# Side-chain replacements in a nanobody against RsfS

The starting design is a 113-residue nanobody modelled against ribosomal silencing factor RsfS from Legionellales. All structures here are computed, and every gain or loss in binding reflects how a structure prediction model rates that variant's interface, with nothing measured.

Target sequence: MSEQPLLLKKLVKALDDNQAIDIVTINVTQQTSVTDYMVICSGRSSRHVKAIAELVIEKMKAEGLKALSQNGLETGEWVLVDFGDFVLHVMLADIRSFYNLEGLWQNPSNN

Starting nanobody: EVQLVESGGGVVQPGGSLRLSCVASRISLGNGIVAWYRQTPGNQRDWLATIILTYYGLYADSVKGRFTVSRDNAKNTVYLQMNSLRPEDTALYYCRDQARNYWGQGTLVTVSS

Structure prediction before any mutation:
Amino acid sequence: MSEQPLLLKKLVKALDDNQAIDIVTINVTQQTSVTDYMVICSGRSSRHVKAIAELVIEKMKAEGLKALSQNGLETGEWVLVDFGDFVLHVMLADIRSFYNLEGLWQNPSNN
Amino acid sequence: EVQLVESGGGVVQPGGSLRLSCVASRISLGNGIVAWYRQTPGNQRDWLATIILTYYGLYADSVKGRFTVSRDNAKNTVYLQMNSLRPEDTALYYCRDQARNYWGQGTLVTVSS
């Protein structure tokens, strides 16, 4: 029985149900053992980002996956939620594009 | 001009500790993403650790439990605390601002008796 793939599917569904935009899941197990998946999505506004994060934290707690920590909820520009085996990023689109989280796991440029 | 400057490298015995600093000029490292890499001659840069936002750290398995990344936004500085150093940790250590793809020039760490 694998709880991680099922709980990941539940996380993605919770994000989609709360109108999260451009949900991306990255398997990082080959790069680090700190977490297994990085999940990244966007909200339309700071209020929407905050709402997505708050509602998903509550939904996942009801599914048996309690957040270990969270950061950025007060501003709603970039919320990070650490679930242990996954890390969720809910970001304004401009913030997401600027920081390029998805590029973190690619080979660094030599330039 | 924008620069990242690593410091704190030096010569240390096996089992020793060093703290590296990465300070930025003319840009704020802010709550973004700063990563540490190291490189030996003839090899690619190896990812070691990344700090995301204020406190969330990710670590390569080779350094997990020995290295800790942190930041002090008031000083616009990111740190790499290296404990229990081994001769194989000898390398040139770099910090990287992920968002802007800026690199420092590196600080040399030598672990030797």

Numbering is sequential along each chain, with no antibody scheme applied. The nanobody's CDR2 lies across the target's strands, where binder I52, L53, Y55 and Y56 together cover target S69, N71, W78, L80, D82, V87 and H89. Binder L58, Y59, D61 and K64 meet the target's T32 to V34 loop. CDR3 sits against target F98, Y99 and G103, while CDR1's I33 touches target W78 and L101.

Each trial makes one replacement in the incumbent, the best design up to that point.

## Trial 1: A99L

Binder A99, in CDR3, rests against the target's helical F98 and Y99. With leucine there, the design comes out behind in the prediction. The model cannot place this variant with confidence, so there are no new contacts to read. The two rings may leave little room beyond a methyl group.

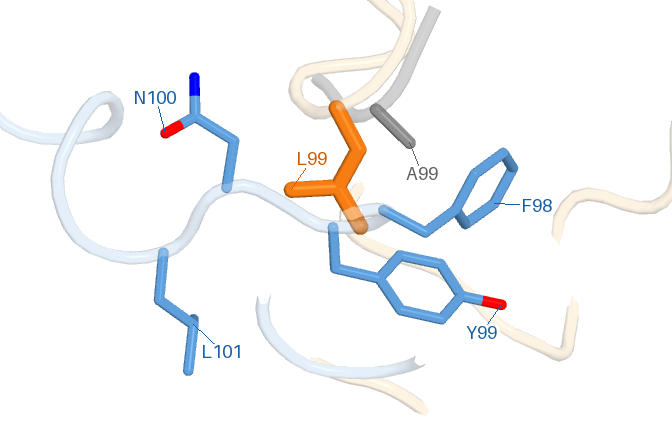
A99L laid onto the earlier pose near target F98, Y99, N100 and L101, with the old side chain gray, the new one orange and target residues blue. The close-ups each come from a single predicted structure, whose polar contacts are dashed; the discussion ignores those that don't recur across predictions.

## Trial 2: A99M

The same alanine, against target F98 and Y99, now becomes methionine. This also scores below the incumbent, and its placement is again uncertain. Since a flexible chain fails as the branched one does, size is the likelier problem than shape.

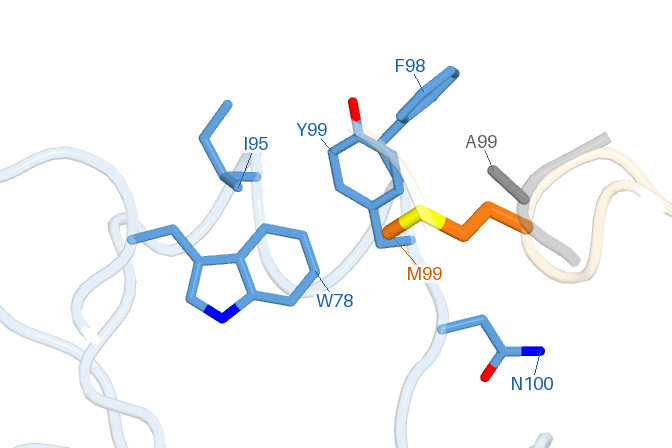
A99M laid onto the earlier pose, with target W78, I95, F98, Y99 and N100.

## Trial 3: Y59W

Binder Y59, in CDR2, hydrogen bonds through its backbone to target T32 and leans on target V34. Tryptophan comes out far ahead in the prediction, and Y59W is carried forward.

W59 keeps both contacts, and binder T54 gains a hydrogen bond to target N71. The broader indole may cover the valine better or steady CDR2, but such similar contacts do not really explain so large a gain.

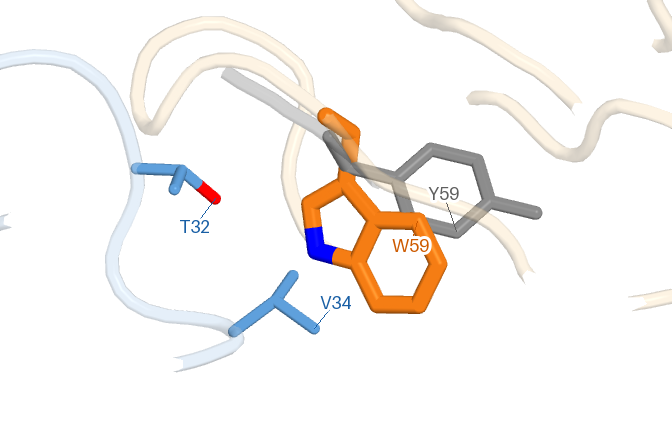
Y59W beside target T32 and V34.

## Trial 4: Y55E

In the incumbent, CDR2's Y55 hydrogen bonds to target S69 and lies against both S69 and N71. The glutamate variant scores far below it.

The nanobody docks differently, with E55 against target V34. Glutamate can accept hydrogen bonds, but it lacks a flat ring to lay over the strand and its charge is costly to bury. Either could explain why the original pose is abandoned.

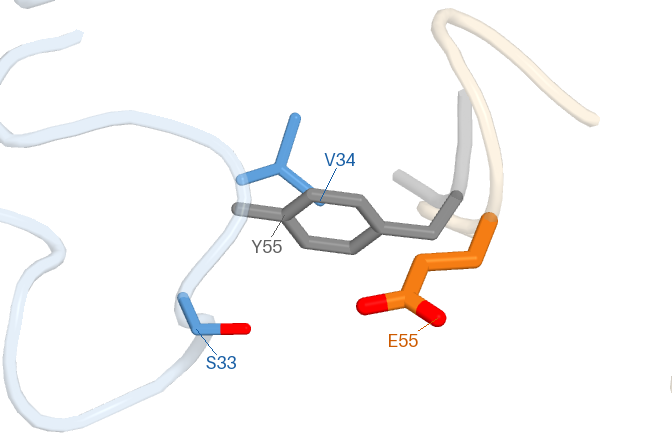
Y55E near target S33 and V34, with the old binder laid onto the new pose.

## Trial 5: N101H

Binder N101, in CDR3, has no consistent contact with the target. Histidine scores about level with the incumbent and is not kept. H101 finds no steady partner either, although binder R96 picks up a contact with target P108. This position probably contributes little to the interface.

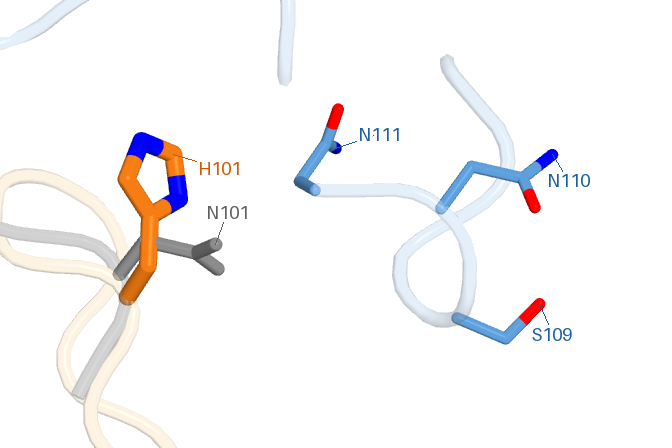
N101H with target S109, N110 and N111.

## Trial 6: G57P

Binder G57, in CDR2, only grazes target V34. Proline puts the design behind in the prediction. Its contact with V34 is just as faint, so the contacts offer no explanation. Glycine allows backbone angles that proline's ring forbids, and CDR2 may depend on that freedom.

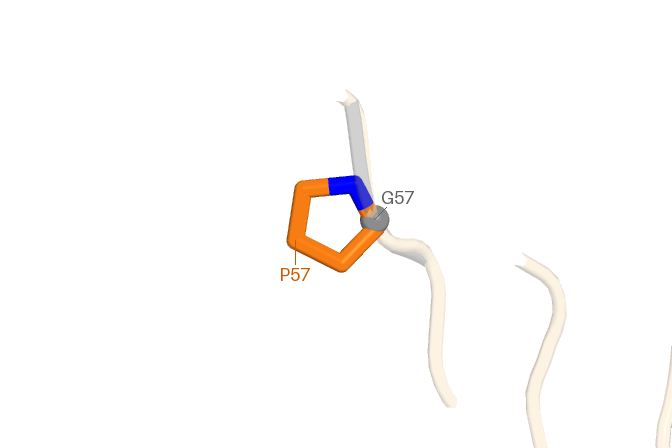
G57P, with no target residue close enough to be drawn.

## Trial 7: Q98M

CDR3's Q98 lies against target L104 in the incumbent. Replacing it with methionine leaves the design far behind in the prediction.

The pose shifts and M98 settles against target W78 and Y99. Binder L53 and T54 lose target N71, and binder Y55 loses its hydrogen bond to S69. A plausible reading is that a nonpolar, flexible chain favors the aromatic patch and draws CDR2 out of position.

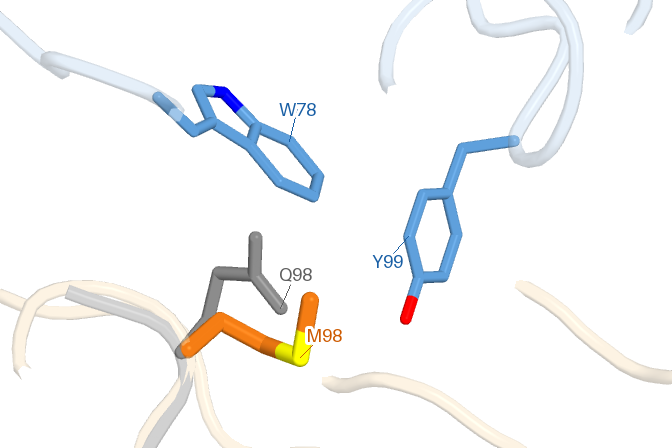
Q98M with target W78 and Y99, the old binder laid onto the new pose.

## Trial 8: T50F

Binder T50, in CDR2, makes only marginal contact with target L104. Phenylalanine scores below the incumbent.

F50 does reach target L104 and W105, and binder W47 also meets W105. However, binder I52 loses target H89, and Y55 loses its bond to S69. Nonpolar chemistry should suit these neighbors, so the ring may simply be too bulky, though the contacts do not establish that.

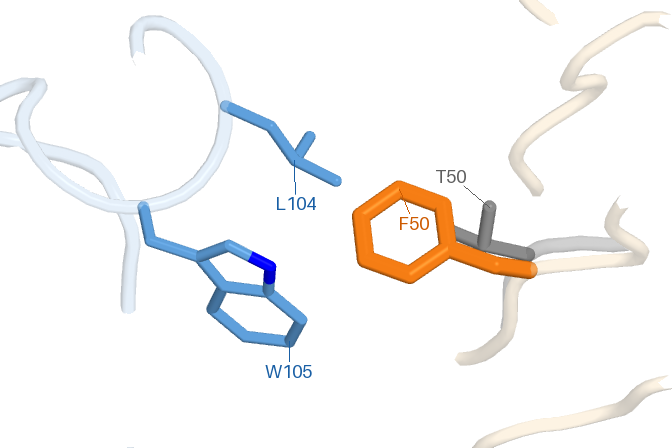
T50F against target L104 and W105.

## Trial 9: T54V

CDR2's T54 hydrogen bonds to target N71. Valine, similar in shape but without the hydroxyl, comes out roughly even in the prediction, and threonine stays.

V54 only brushes N71, while binder I52 loses target H89 and binder Y55 loses N71. The hydrogen bond therefore looks dispensable, which also makes it an unlikely explanation for the gain from Y59W.

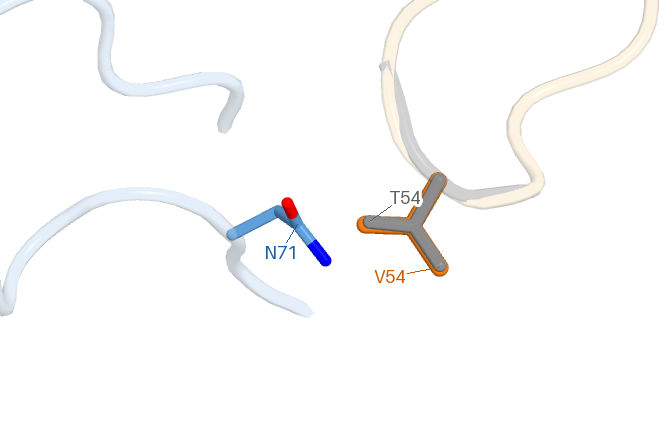
T54V next to target N71.

## Trial 10: Y56V

Binder Y56, in CDR2, spans L80, D82 and V87 on the target's strands. With valine, the design scores far below the incumbent. No reliable docking emerges, so the cause has to be inferred: valine is probably too short to cover the surface that the tyrosine ring occupies.

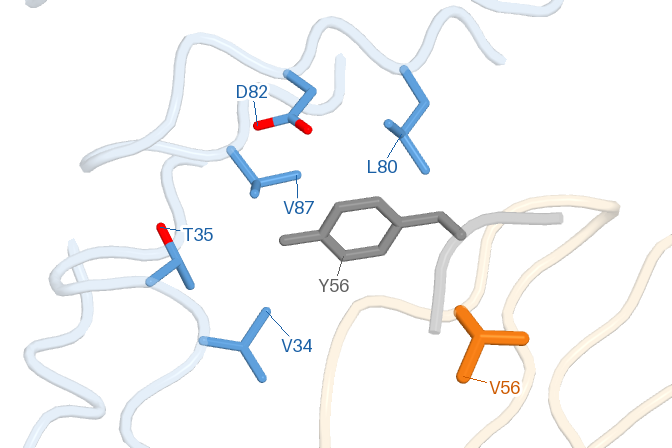
Y56V with target V34, T35, L80, D82 and V87.

## Trial 11: L53R

CDR2's L53 sits against target N71, W78 and L80. Arginine comes out far behind in the prediction.

R53 touches target L80 and forms a salt bridge with D82, but the nanobody is now in a different pose. A long, charged side chain seems a poor match for the nonpolar W78 and L80 surface, and the new ion pair does not make up for the rearrangement.

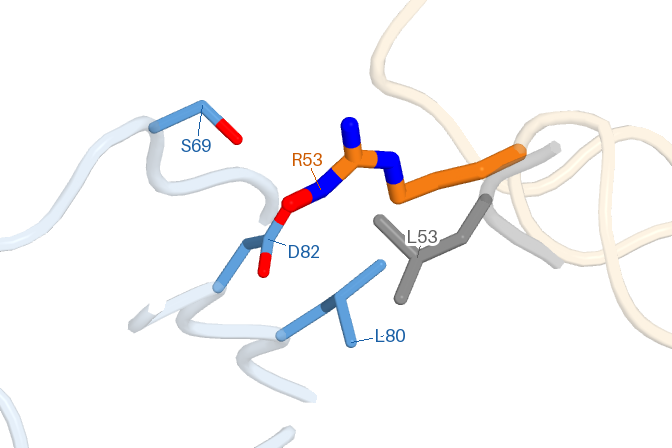
L53R with target S69, L80 and D82, the old binder laid onto the new pose.

## Trial 12: Y56L

Binder Y56, which covers target L80, D82 and V87, is replaced here by leucine. The variant lands far below the incumbent in the prediction.

L56 keeps target L80 and V87 but no longer reaches D82. Binder I52 also loses L80, and L53 and T54 lose N71. Together with the valine result, this suggests that hydrophobicity is not enough, and that tyrosine's reach or flat shape helps seat the whole loop.

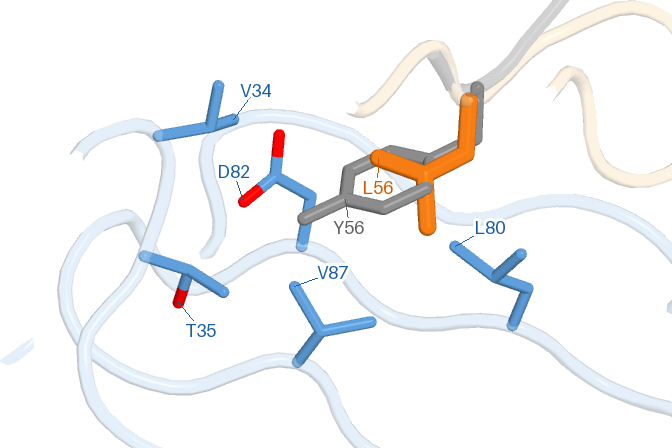
Y56L with target V34, T35, L80, D82 and V87.

## Trial 13: G32Y

Binder G32, in CDR1, is just within reach of target W78 and Y99. The tyrosine variant scores far below the incumbent.

Y32 lies against target F98 and Y99, but binder I52 loses target L80 and T54 loses its bond to N71. The added ring may act as a wedge, making local contacts while lifting CDR2 from the strands.

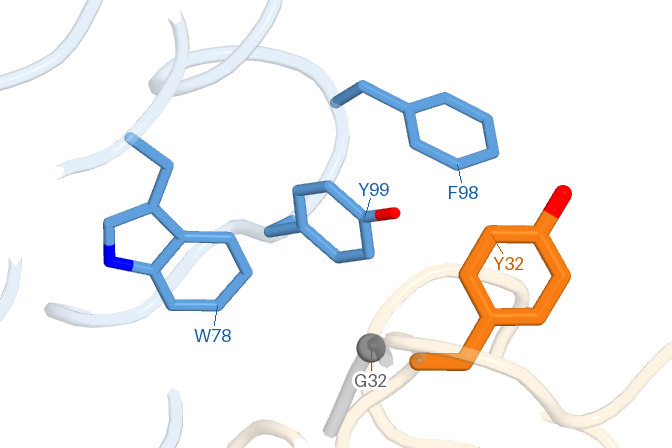
G32Y among target W78, F98 and Y99.

## Trial 14: L53Y

Binder L53, nestled against target N71, W78 and L80, becomes tyrosine. This falls far behind in the prediction, and the model settles on no trustworthy arrangement. Both arginine and tyrosine are longer and more polar than leucine, so the site probably prefers a compact, nonpolar side chain.

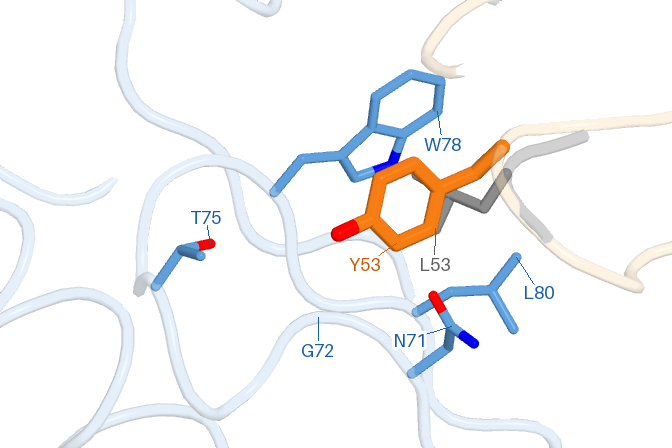
L53Y laid onto the earlier pose, with target N71, G72, T75, W78 and L80.

## Trial 15: R100Y

CDR3's R100 lies along target F98. Tyrosine here scores far below the incumbent.

Y100 still touches F98, but binder I33 loses target Y99, and binder L53 and T54 lose N71. Arginine's flexible chain may adapt to the phenylalanine where a rigid ring cannot, with effects that spread to the other loops.

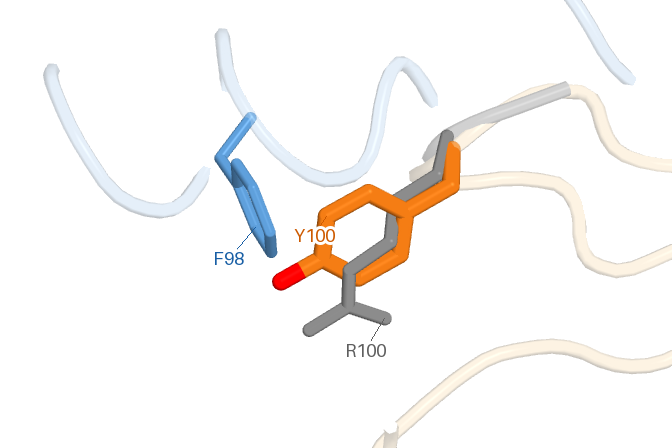
R100Y beside target F98.

## Trial 16: T50V

Binder T50, with its faint contact to target L104, is replaced by valine. The design comes out ahead in the prediction, and T50V joins Y59W in the incumbent.

V50 makes firm contact with L104, and binder W47 gains target W105. Binder I52 loses target H89, while Y55 loses its S69 bond and its N71 contact. Most of these changes also accompany T50F, so they cannot account for the opposite outcomes. Size is the likelier difference: valine trades a hydroxyl for a methyl beside a leucine while adding almost no bulk.

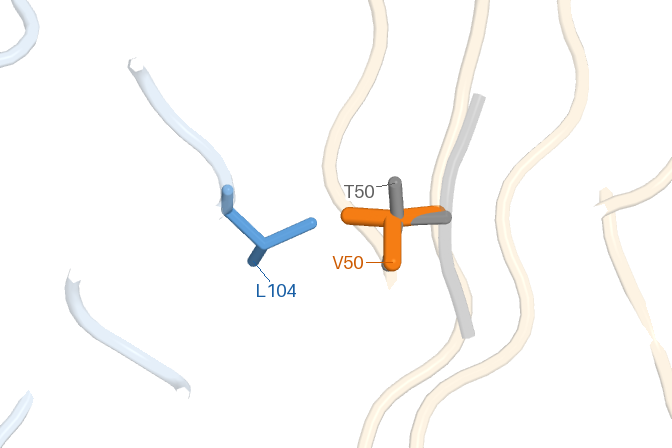
T50V against target L104.

## Trial 17: Q98H

In the current incumbent, binder Q98 touches target L104 and hydrogen bonds to the backbone of target N100. Histidine scores above it, so Q98H is carried forward with Y59W+T50V.

H98 preserves both interactions. Binder Y55 gains contact with target S69, and binder W47 loses target T32. Histidine can donate a hydrogen bond, which methionine's side chain cannot, and it is more rigid than glutamine. That combination may explain the gain, as the contacts themselves change little.

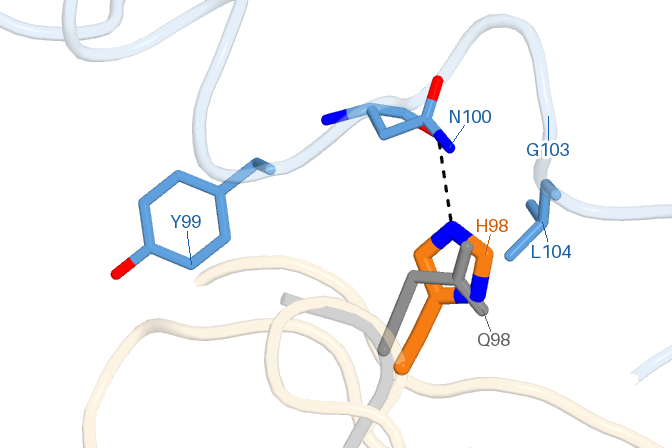
Q98H with target Y99, N100, G103 and L104.

## Trial 18: L58V

CDR2's L58 bridges target V34 and W105. Shortening it to valine drops the design far behind in the prediction.

The nanobody adopts another pose, in which V58 has no lasting contact with the target. Leucine's extra length is probably what lets it reach both residues, which lie on separate target loops.

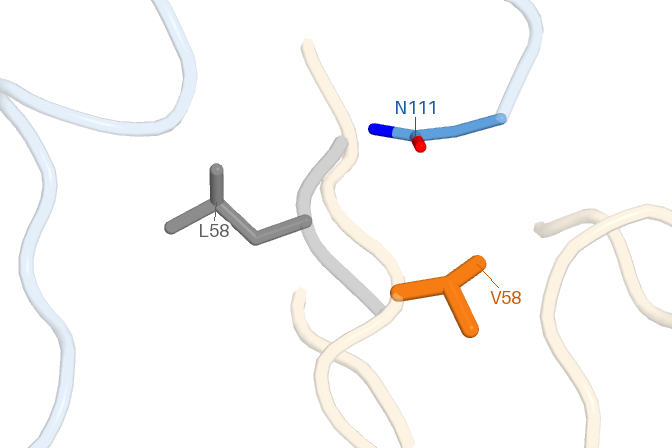
L58V near target N111, with the old binder laid onto the new pose.

## The resulting design

The best design overall is Y59W+T50V+Q98H. It comes out far ahead of the start in the prediction, and its interface is modelled with confidence.

Final nanobody: EVQLVESGGGVVQPGGSLRLSCVASRISLGNGIVAWYRQTPGNQRDWLAVIILTYYGLWADSVKGRFTVSRDNAKNTVYLQMNSLRPEDTALYYCRDHARNYWGQGTLVTVSS

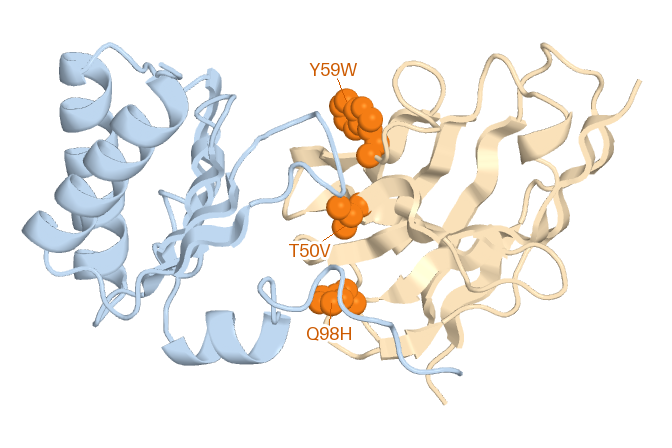
The whole final complex, with the target pale blue, the binder pale orange and the side chains that differ from the start as orange spheres.

## What the predictions favor against RsfS

The predictions favor a CDR2 that fits closely over the target's strands. That means a compact, nonpolar leucine at binder 53 against target W78 and L80, tyrosine at 55 along target S69 and N71, and tyrosine at 56 across target L80, D82 and V87. The hydroxyl of binder T54 appears optional.

Around the target's loops, they favor tryptophan at binder 59 beside target V34, and leucine at 58 to reach both V34 and W105. Target L104 is best served by a small, nonpolar valine at binder 50 and by histidine at 98, which also bonds to the target's N100 backbone. Near target F98 and Y99, the preference is to leave binder G32 and A99 small and keep R100. Glycine is also preferred to proline at binder 57.

The changes to avoid are extra bulk at binder 32, 50, 53 and 99, charge at 53 and 55, shorter side chains at 56 and 58, methionine at 98 and tyrosine at 100. Several of these make attractive new contacts and still lower the predicted binding, so each local gain has to be weighed against how the rest of the nanobody sits.